The starting design is an 87-residue helical minibinder that lies against the uncharacterized protein C9E9.15 from Schizosaccharomyces pombe.

Starting binder: MSKKENEIISEEDELIKKVVEELIKQHLKKLEELAKEGKGEGLSKKDKEKWEDFLKNRDKMTIDEEIKSRIATTKLLFKKLEEVEKQ

Target: MLVLFGQPENWHEQDFRAVDDRVRGGSSISHLTEEKDSDGKSRAKFWGTLDTKTLGGAGFCSQATNIKDRTWNLKEFKGIELDIAKSDSYKYTFIIKDCHQDWETSDEKSSLSYEYDFTPIYSKEDQVVSIPFSEFKPTYRGRPVEGAPELDVSKITQFSIMIRSFFNSQSGDYELVLNSIRAIPKNVPFTTHKMSNEKQRLFDDYEKEIAGGSWCICQ

The predicted pose of the binder on its target:
């Protein structure tokens, strides 16, 4: 496992910046703050308020890596591991950006983003979200994109974590506490996804049962 | 052709555009469904024409103009939905 951020090292709040809907008059707020657990180990709290009223049912806030000229070469790795110490039940998005030379020749100046949605659950144990690089979905200029190149893990320029409204389906105060973000080597099995995915499946079923599902239209 | 060809779009604006565009579609669908149930009048003829004109001309807009228009549209639709559901 390669440590990208967090334990056994410290989190550094200055490595992240807010990317919130406030720049266009939204009211959502994100923070990433370093804290210590009961053993004195560093944890990062991603927290704030997701507001959907100000932008008519829309909202997002996120924390993106903010390390000048930093890139990652994860060619020898197959995915990302999120080690979650504490969570609510909101749906979050993990985002990777890379540097694609061929895509830039299209005269567009925006970067591609590769996204993975996940819904952590609260449990007695730390929970692990294991994300193969193949599971990230490309978007461009805020839209899903067909025919995008595969994520180039050899030229990663940014990681970020986001909470968003998902068609006004969620809002309010949120909190996600991370022990670490790690890259998974190709020769290491994924953490037993049965425990993580099974708990997520049970939770997604519960949410759908109580929420009625009327606001979720895919595609 | 497009005014957007030489513009740099911020990360915030990319996310706003994605979130707001998806929600406009949902609001429009909900308003139509409620109108079919006899609840509210749906989107007025004037507002329908504005939306169609936006769709026809959006590639001629700057990124700033497009984002402002999408935000204004979603706020309008949300207010209309609240008025219908309030009654």
């Amino acid at each position: 496992m390669l440590v990208l951020f967090g334990q056994p090292e410290n989190w550094h709040e200055q490595d992240f910046r807010a990317v919130d809907d406030r720049v266009r008059g939204g009211s959502s707020i994100s923070h990433l703050t370093e804290e210590k657990d009961s053993d004195g180990k560093s944890r990062a709290k991603f927290w704030g308020t997701l507001d959907t009223k100000t932008l008519g049912g829309a909202g997002f806030c996120s924390q993106a890596t903010n390390i000048k000229d930093r890139t990652w070469n994860l060619k020898e790795f197959k995915g990302i591991e999120l080690d979650i110490a504490k969570s609510d039940s909101y749906k979050y998005t993990f985002i990777i950006k890379d540097c694609h030379q061929d895509w830039e020749t299209s005269d567009e100046k925006s970067s591609l983003s590769y996204e993975y949605d996940f819904t952590p659950i609260y449990s007695k144990e730390d929970q692990v979200v294991s994300i193969p690089f193949s599971e990230f979905k490309p978007t461009y200029r805020g839209r899903p994109v067909e025919g995008a190149p595969e994520l180039d893990v050899s030229k990663i320029t940014q990681f970020s974590i986001m909470i968003r409204s998902f068609f006004n389906s969620q809002s309010g105060d949120y909190e996600l506490v991370l022990n670490s973000i790690r890259a998974i080597p190709k020769n290491v099995p994924f953490t037993t996804h049965k425990m993580s995915n099974e708990k997520q499946r049970l939770f997604d079923d519960y949410e759908k049962e109580i929420a009625g599902g009327s606001w979720c239209i895919c595609q | 052709m497009s005014k957007k060809e030489n513009e740099i779009i911020s990360e915030e604006d990319e996310l706003i555009k994605k979130v707001v565009e998806e929600l406009i579609k949902q609001h429009l669908k909900k308003l139509e469904e409620l109108a079919k149930e006899g609840k509210g009048e749906g989107l007025s003829k004037k507002d329908k024409e504005k939306w169609e004109d936006f769709l026809k001309n959006r590639d001629k807009m700057t990124i700033d103009e497009e984002i402002k228009s999408r935000i204004a549209t979603t706020k309008l639709l949300f207010k209309k939905l609240e008025e219908v559901e309030k009654q």

The binder's first helix crosses the target's strands, with L15, I16 and V19 gathered around target F60 and charged residues pairing up on either side. Its third helix meets target R24 and the loop from L55 to G57, while its N-terminal loop rests against target K109 and S110.

All structures here are predictions, and every verdict on binding is computed from their interfaces rather than measured. Each mutant is compared with its parent, the best design so far.

## Positions 8, 18 and 64

What does I8→D + K18→Y + D64→W do? In the binder, I8 touches target K109, while K18 and D64 form salt bridges with target E115 and R24.

The set is predicted to be tolerated, with about the same result, and the parent stays. The binder shifts: D8 has no steady partner, Y18 lies against target G142, R143, P144 and F167, and W64 against target R24. Aromatic contact may make up for the lost salt bridges.

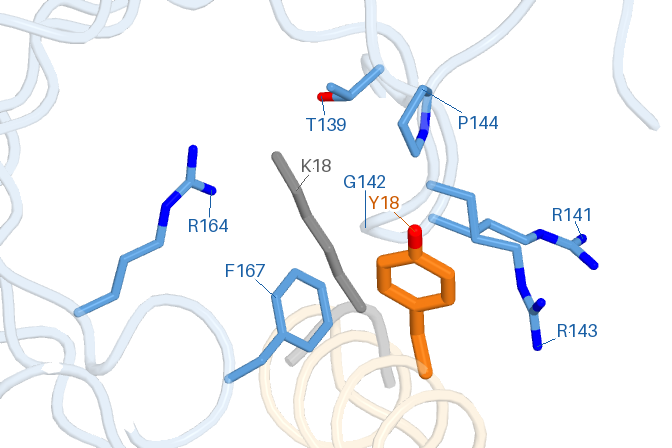
K18→Y near target G142, R143, P144 and F167, with the old side chain gray, the new one orange and target residues blue. Here and below, any dashes link polar atoms that lie close in one sampled model; the text counts only contacts that most of the models share.

## Positions 9, 15 and 75

How does I9→D + L15→F + K75→Y fare? Binder I9 meets target S110, L15 sits on target F60 and M162, and K75 touches target L55.

Predicted binding is far weaker, and the binder has no reliable placement. Phenylalanine may crowd the central hydrophobic patch, though the other swaps could share the blame.

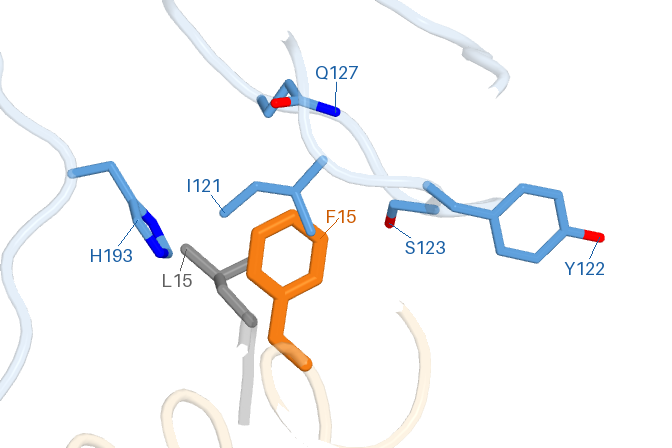
L15→F, with the old binder laid onto the new pose, near target I121, Y122 and Q127.

## Positions 7, 26 and 78

What follows from E7→Q + Q26→G + F78→H? Binder E7 grazes target K109 and R141, Q26 leans on target F167, and F78 covers target G56 and G57.

Computed binding goes up slightly, and this becomes the parent. Q7 meets target E108, and both Q7 and I9 make backbone hydrogen bonds with target K109. G26 and H78 keep only faint contact, so the better-anchored loop may just outweigh those losses.

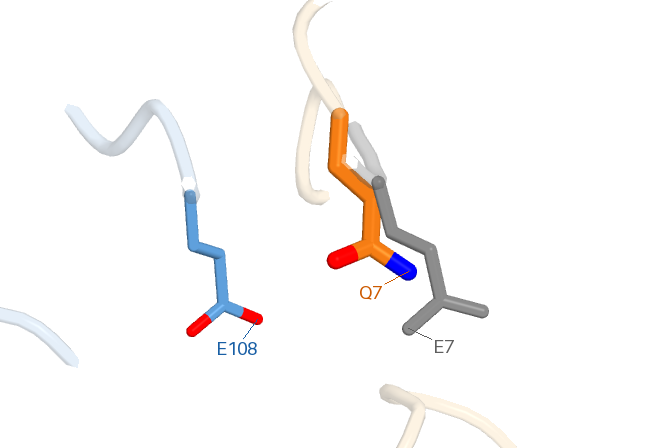
E7→Q beside target E108.

## Positions 7, 9 and 22

What about Q7→Y + I9→Y + E22→I? Binder Q7 and I9 hold the target loop around E108 and K109, while E22 pairs with target R164 and touches F167.

This is a far poorer predicted binder, with no dependable pose. Bulky rings in the loop or the loss of E22's charge could be responsible.

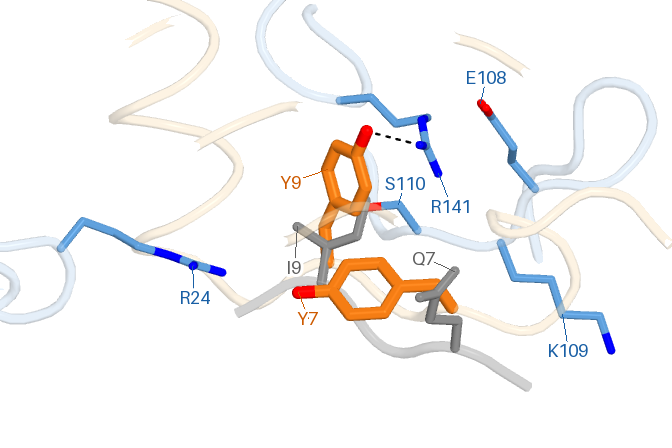
I9→Y and Q7→Y near target E108, K109, S110 and R141.

## Positions 18, 19 and 21

How does the interface respond to K18→N + V19→D + E21→Y? Binder K18 pairs with target E115, V19 nestles among target A58, G59, F60 and R164, and E21 touches target R143.

Computed binding goes down, and the pose becomes uncertain. Burying aspartate in valine's place is a plausible cause, since a charged group resists losing its water.

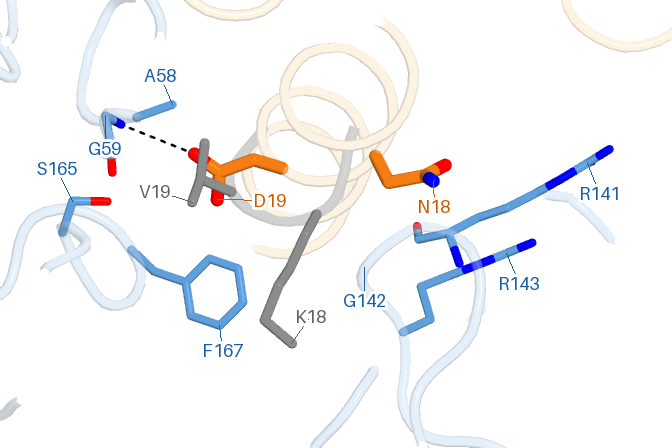
V19→D and K18→N near target A58, G59, G142 and F167.

## Positions 19, 22 and 26

Where does V19→T + E22→V + G26→T lead? Binder V19 sits beside target F60, E22 bridges to target R164, and G26 only brushes target F167.

Predicted binding is weaker. In a shifted pose, T19 touches target A58 and F167 but leaves F60, V22 retains only target F167, and T26 has no steady partner. Added polarity at 19 and the missing salt bridge may both contribute.

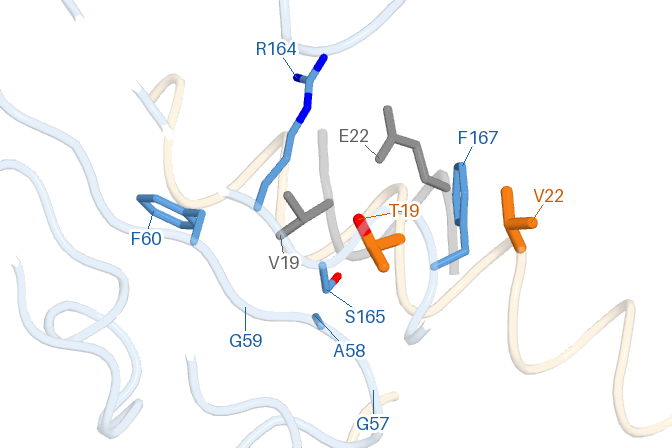
V19→T and E22→V near target A58, F60, R164 and F167.

## Positions 22, 70 and 78

What happens with E22→T + R70→D + H78→T? Binder E22 pairs with target R164, R70 lies near the like charge of target R143, and H78 skims target G56.

The set is predicted to be severely damaging, leaving no trustworthy pose. Losing E22's salt bridge is again a candidate, but the swaps cannot be separated.

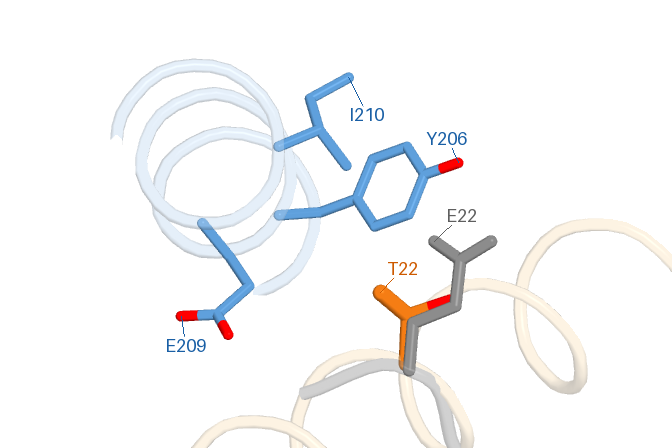
E22→T, with the old binder laid onto the new pose, near target Y206, E209 and I210.

## Positions 12, 16 and 19

What is the effect of E12→W + I16→L + V19→L? Binder E12 touches the target's V19 and V23, I16 meets target D21, R24 and F60, and the binder's own V19 also adjoins target F60.

Computed binding falls sharply, and the binder cannot be placed with confidence. Both leucines preserve hydrophobic character, so their shape or the tryptophan's bulk may be the trouble.

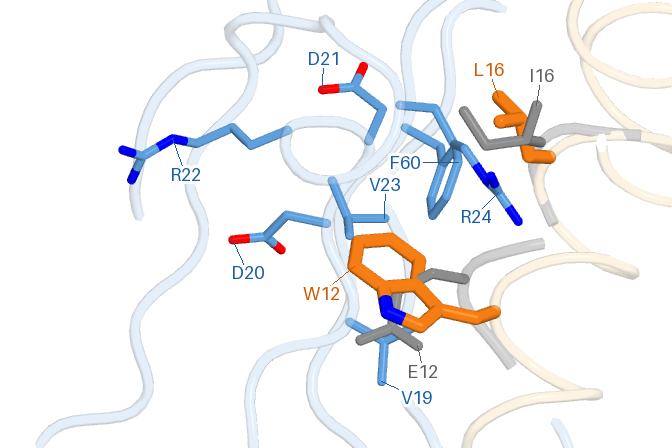
E12→W and I16→L near target V19, V23, R24 and F60.

## Histidine at 19

What does V19→H do alone? The valine is enclosed by target A58, G59, F60 and R164.

Predicted binding is much weaker, with no settled pose. This single swap shows that the position is sensitive, probably because a larger, polar ring fits badly so close to the target's backbone.

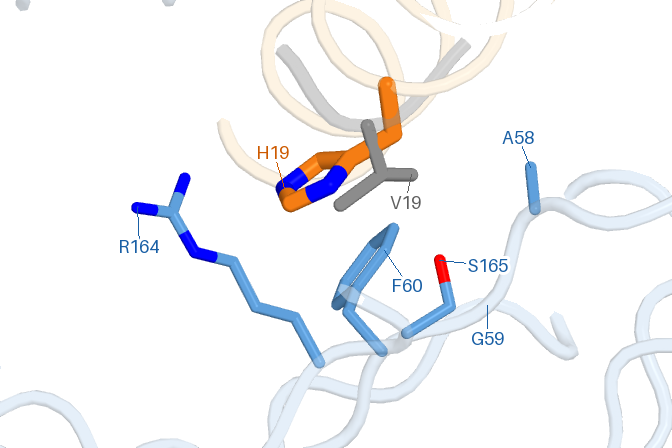
V19→H near target A58, G59, F60 and R164.

## Positions 19, 23 and 64

How does V19→M + L23→R + D64→E turn out? Binder V19 adjoins target F60, L23 rests on target G57, A58 and F167, and D64 pairs with target R24.

The mutant is a much poorer predicted binder whose position is uncertain. Long side chains at 19 and 23 may keep the helix from lying close to the target.

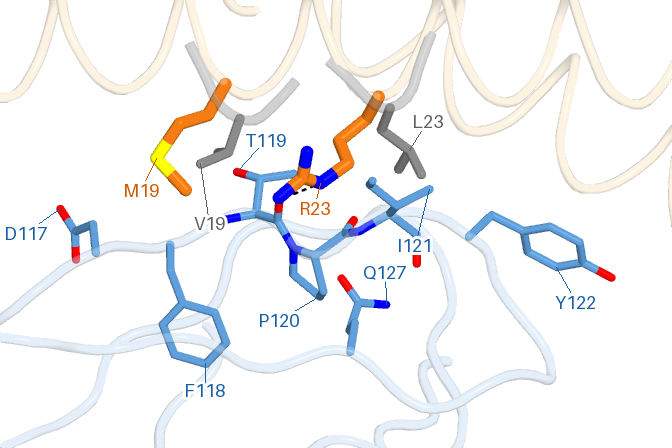
L23→R and V19→M, with the old binder laid onto the new pose, near target F118, P120 and Y122.

## Positions 23, 31 and 37

What comes of L23→T + L31→F + E37→Q? Binder L23 touches target G57, A58 and F167, whereas L31 and E37 have no steady target contact.

The set is predicted to be highly advantageous and becomes the parent. T23 keeps target G57 and A58, and binder H27 regains a hydrogen bond to the backbone of target G56. A smaller residue may seat the helix better against this glycine-rich loop. F31 and Q37 remain off the interface, though they could contribute indirectly.

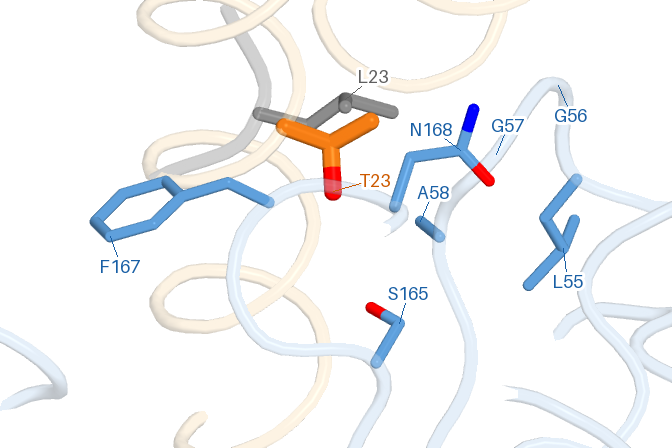
L23→T near target G56, G57, A58 and F167.

## Isoleucine at 19

What difference does V19→I make? It adds one carbon to the side chain held by target A58, G59, F60 and R164.

Computed binding goes down. I19 reaches target M162 but loses G59, and binder E22 leaves target F167. Even with similar chemistry, the site seems sized for valine.

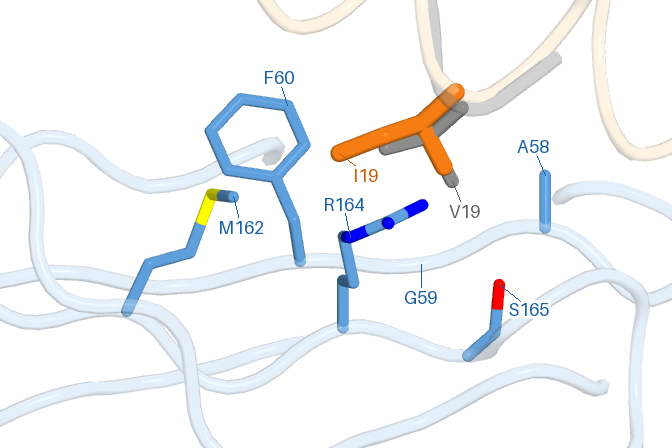
V19→I near target A58, F60, M162 and R164.

## Positions 9, 67 and 71

How does I9→W + I67→Q + I71→E compare with the parent? Binder I9 now touches target R141, I67 lies against target R24, and I71 grazes target R24 and L55.

Predicted binding is weaker. W9 adds hydrogen bonds to target E108 and the K109 backbone, but Q67 and E71 make only glancing contact. Losing hydrophobic side chains on the third helix may cost more than the loop gains.

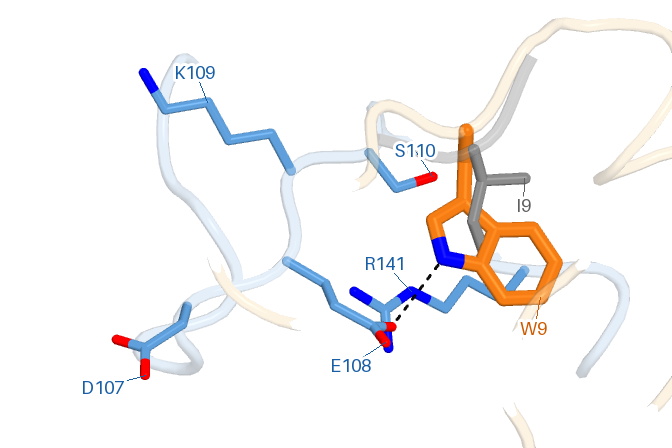
I9→W near target E108, K109, S110 and R141.

## Methionine at 70

What does R70→M change? The binder's arginine sits close to target R143, which is also positive.

Predicted binding is stronger, and the mutant becomes the parent. M70 has no steady target contact, while binder K17 settles against target R143 and binder T74 hydrogen-bonds to the backbone of target G56. Relief of charge repulsion is the likely reason.

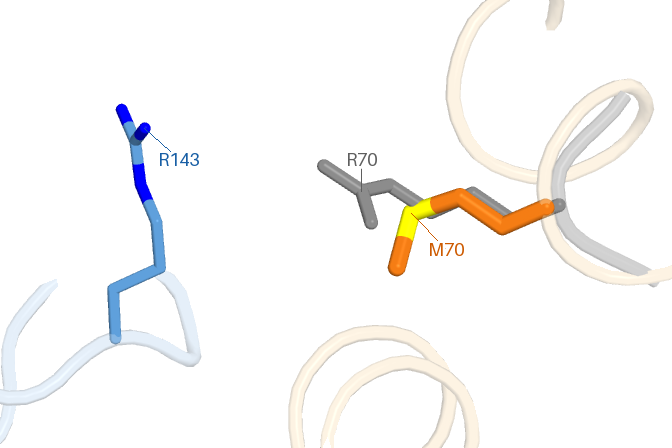
R70→M near target R143.

## Positions 5, 27 and 58

What results from E5→Y + H27→A + R58→Q? Binder E5 has no regular partner, H27 hydrogen-bonds to the backbone of target G56, and R58 lies against target R143.

Computed binding dips slightly. Y5 reaches target D107, A27 touches target F167, and Q58 hydrogen-bonds to target R143. These contacts may not quite repay the loss of H27's bond.

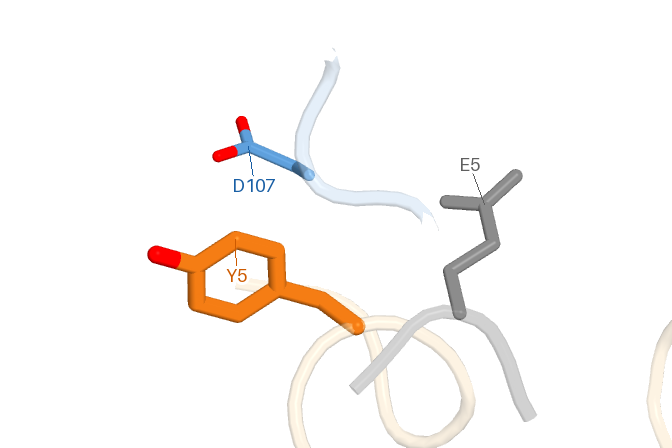
E5→Y, with the old binder laid onto the new pose, near target D107.

## Positions 4, 23 and 78

How does the design take K4→S + T23→F + H78→E? The backbone of binder K4 bonds to target R141, T23 meets target G57 and A58, and H78 touches target G56.

This is a far poorer predicted binder. S4 only brushes target D107 and E108, F23 spreads over target G56 to A58, and E78 stays on target G56. The contacts do not clearly explain so large a drop, though bulk at 23 may suit this loop poorly.

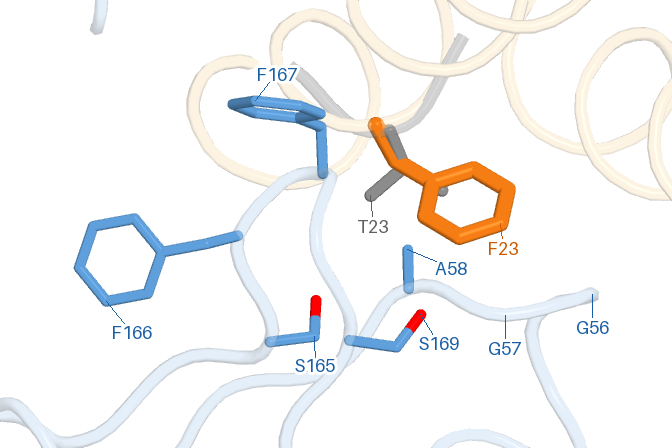
T23→F near target G56, G57, A58 and F167.

## Positions 17, 18 and 19

What do the adjacent swaps K17→Y + K18→F + V19→S bring? Binder K17 bonds to the backbone of target R141, K18 pairs with target E115, and V19 fills the site beside target F60.

Together they are predicted to be damaging. Y17 rests on target R141, F18 lies against target G142, P144 and R164, and S19 hydrogen-bonds to the backbone of target G59. Since a ring at 18 is tolerated in an earlier mutant, serine underfilling valine's site is a reasonable suspect.

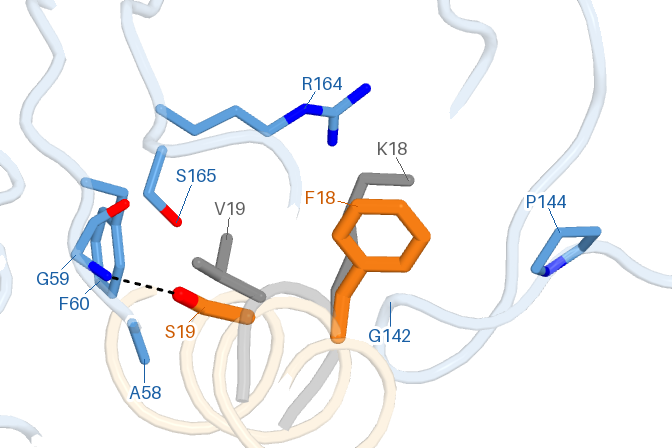
K18→F and V19→S near target G59, F60, P144 and R164.

## Positions 11, 13 and 15

What of E11→D + D13→V + L15→P? Binder E11 engages target R17, K97 and Q158, D13 pairs with target R24, and L15 covers target F60 and M162.

Computed binding drops steeply. D11 keeps its partners, but V13 cannot form the salt bridge and P15 loses target M162. Proline also lacks a backbone hydrogen-bond donor and probably disturbs the helix.

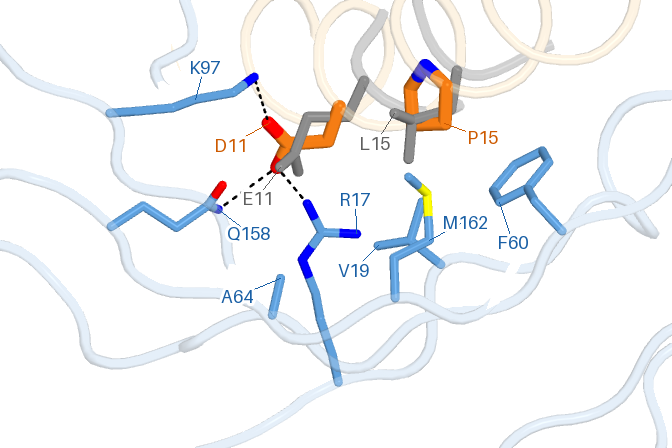
E11→D and L15→P near target R17, F60, K97 and M162.

## Positions 9, 18 and 59

How does I9→W + K18→E + D59→L play out? Binder I9 touches target R141, while K18 and D59 form salt bridges with target E115 and R143.

Predicted binding is far weaker, and no pose is convincing. E18 may repel target E115, and L59 removes a countercharge for target R143, but neither effect is isolated.

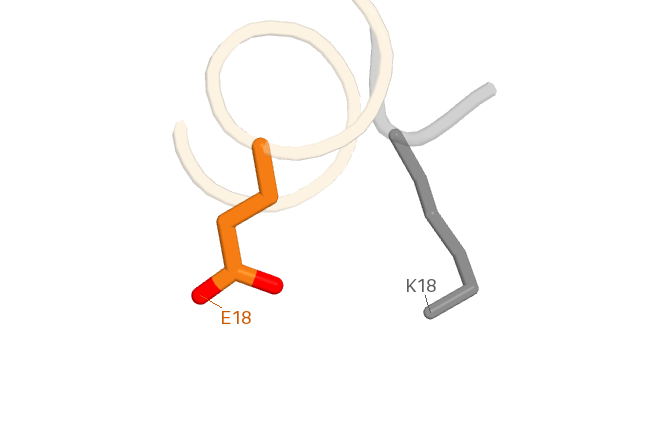
K18→E, with the old binder laid onto the new pose and no target residue close enough to draw.

## What the target asks for

The best design is the parent produced by R70→M, a far better predicted binder than the start, with a confidently modelled interface. It carries E7→Q + L23→T + Q26→G + L31→F + E37→Q + R70→M + F78→H.

Final binder: MSKKENQIISEEDELIKKVVEETIKGHLKKFEELAKQGKGEGLSKKDKEKWEDFLKNRDKMTIDEEIKSMIATTKLLHKKLEEVEKQ

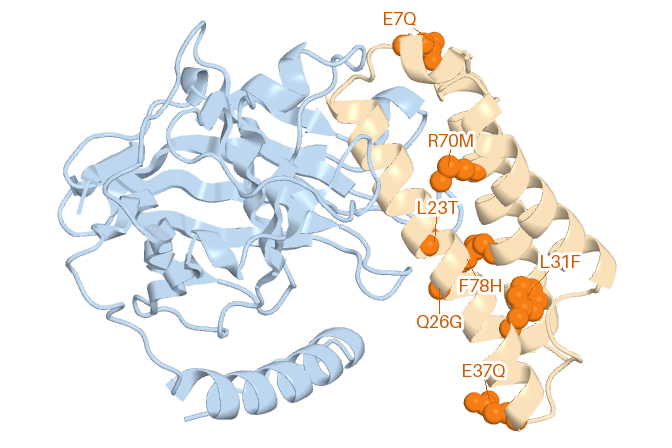
The whole final complex, with the target pale blue, the binder pale orange and side chains that differ from the start as orange spheres.

The predictions favor a compact hydrophobic center, with binder L15, I16 and V19 around target F60. Valine at 19 has the clearest support, as both histidine and isoleucine weaken predicted binding on their own. Against the target's glycine-rich loop, the favored design has a small threonine at 23, with binder H27 and T74 hydrogen-bonding to the target's backbone.

Around that center, the predictions favor complementary charge: binder E11 and E12 for target R17, D13 and D64 for target R24, E22 for target R164, D59 for target R143, and K18 for target E115. Not every pair is essential, since rings at 18 and 64 are tolerated together. At binder position 70, near target R143, neutral methionine is preferred to arginine.

The changes to avoid are larger or polar residues at binder position 19 and, judging only from combined swaps, bulk at 23, proline or phenylalanine at 15, polar residues at 67 and 71, and loss of the acid at 22.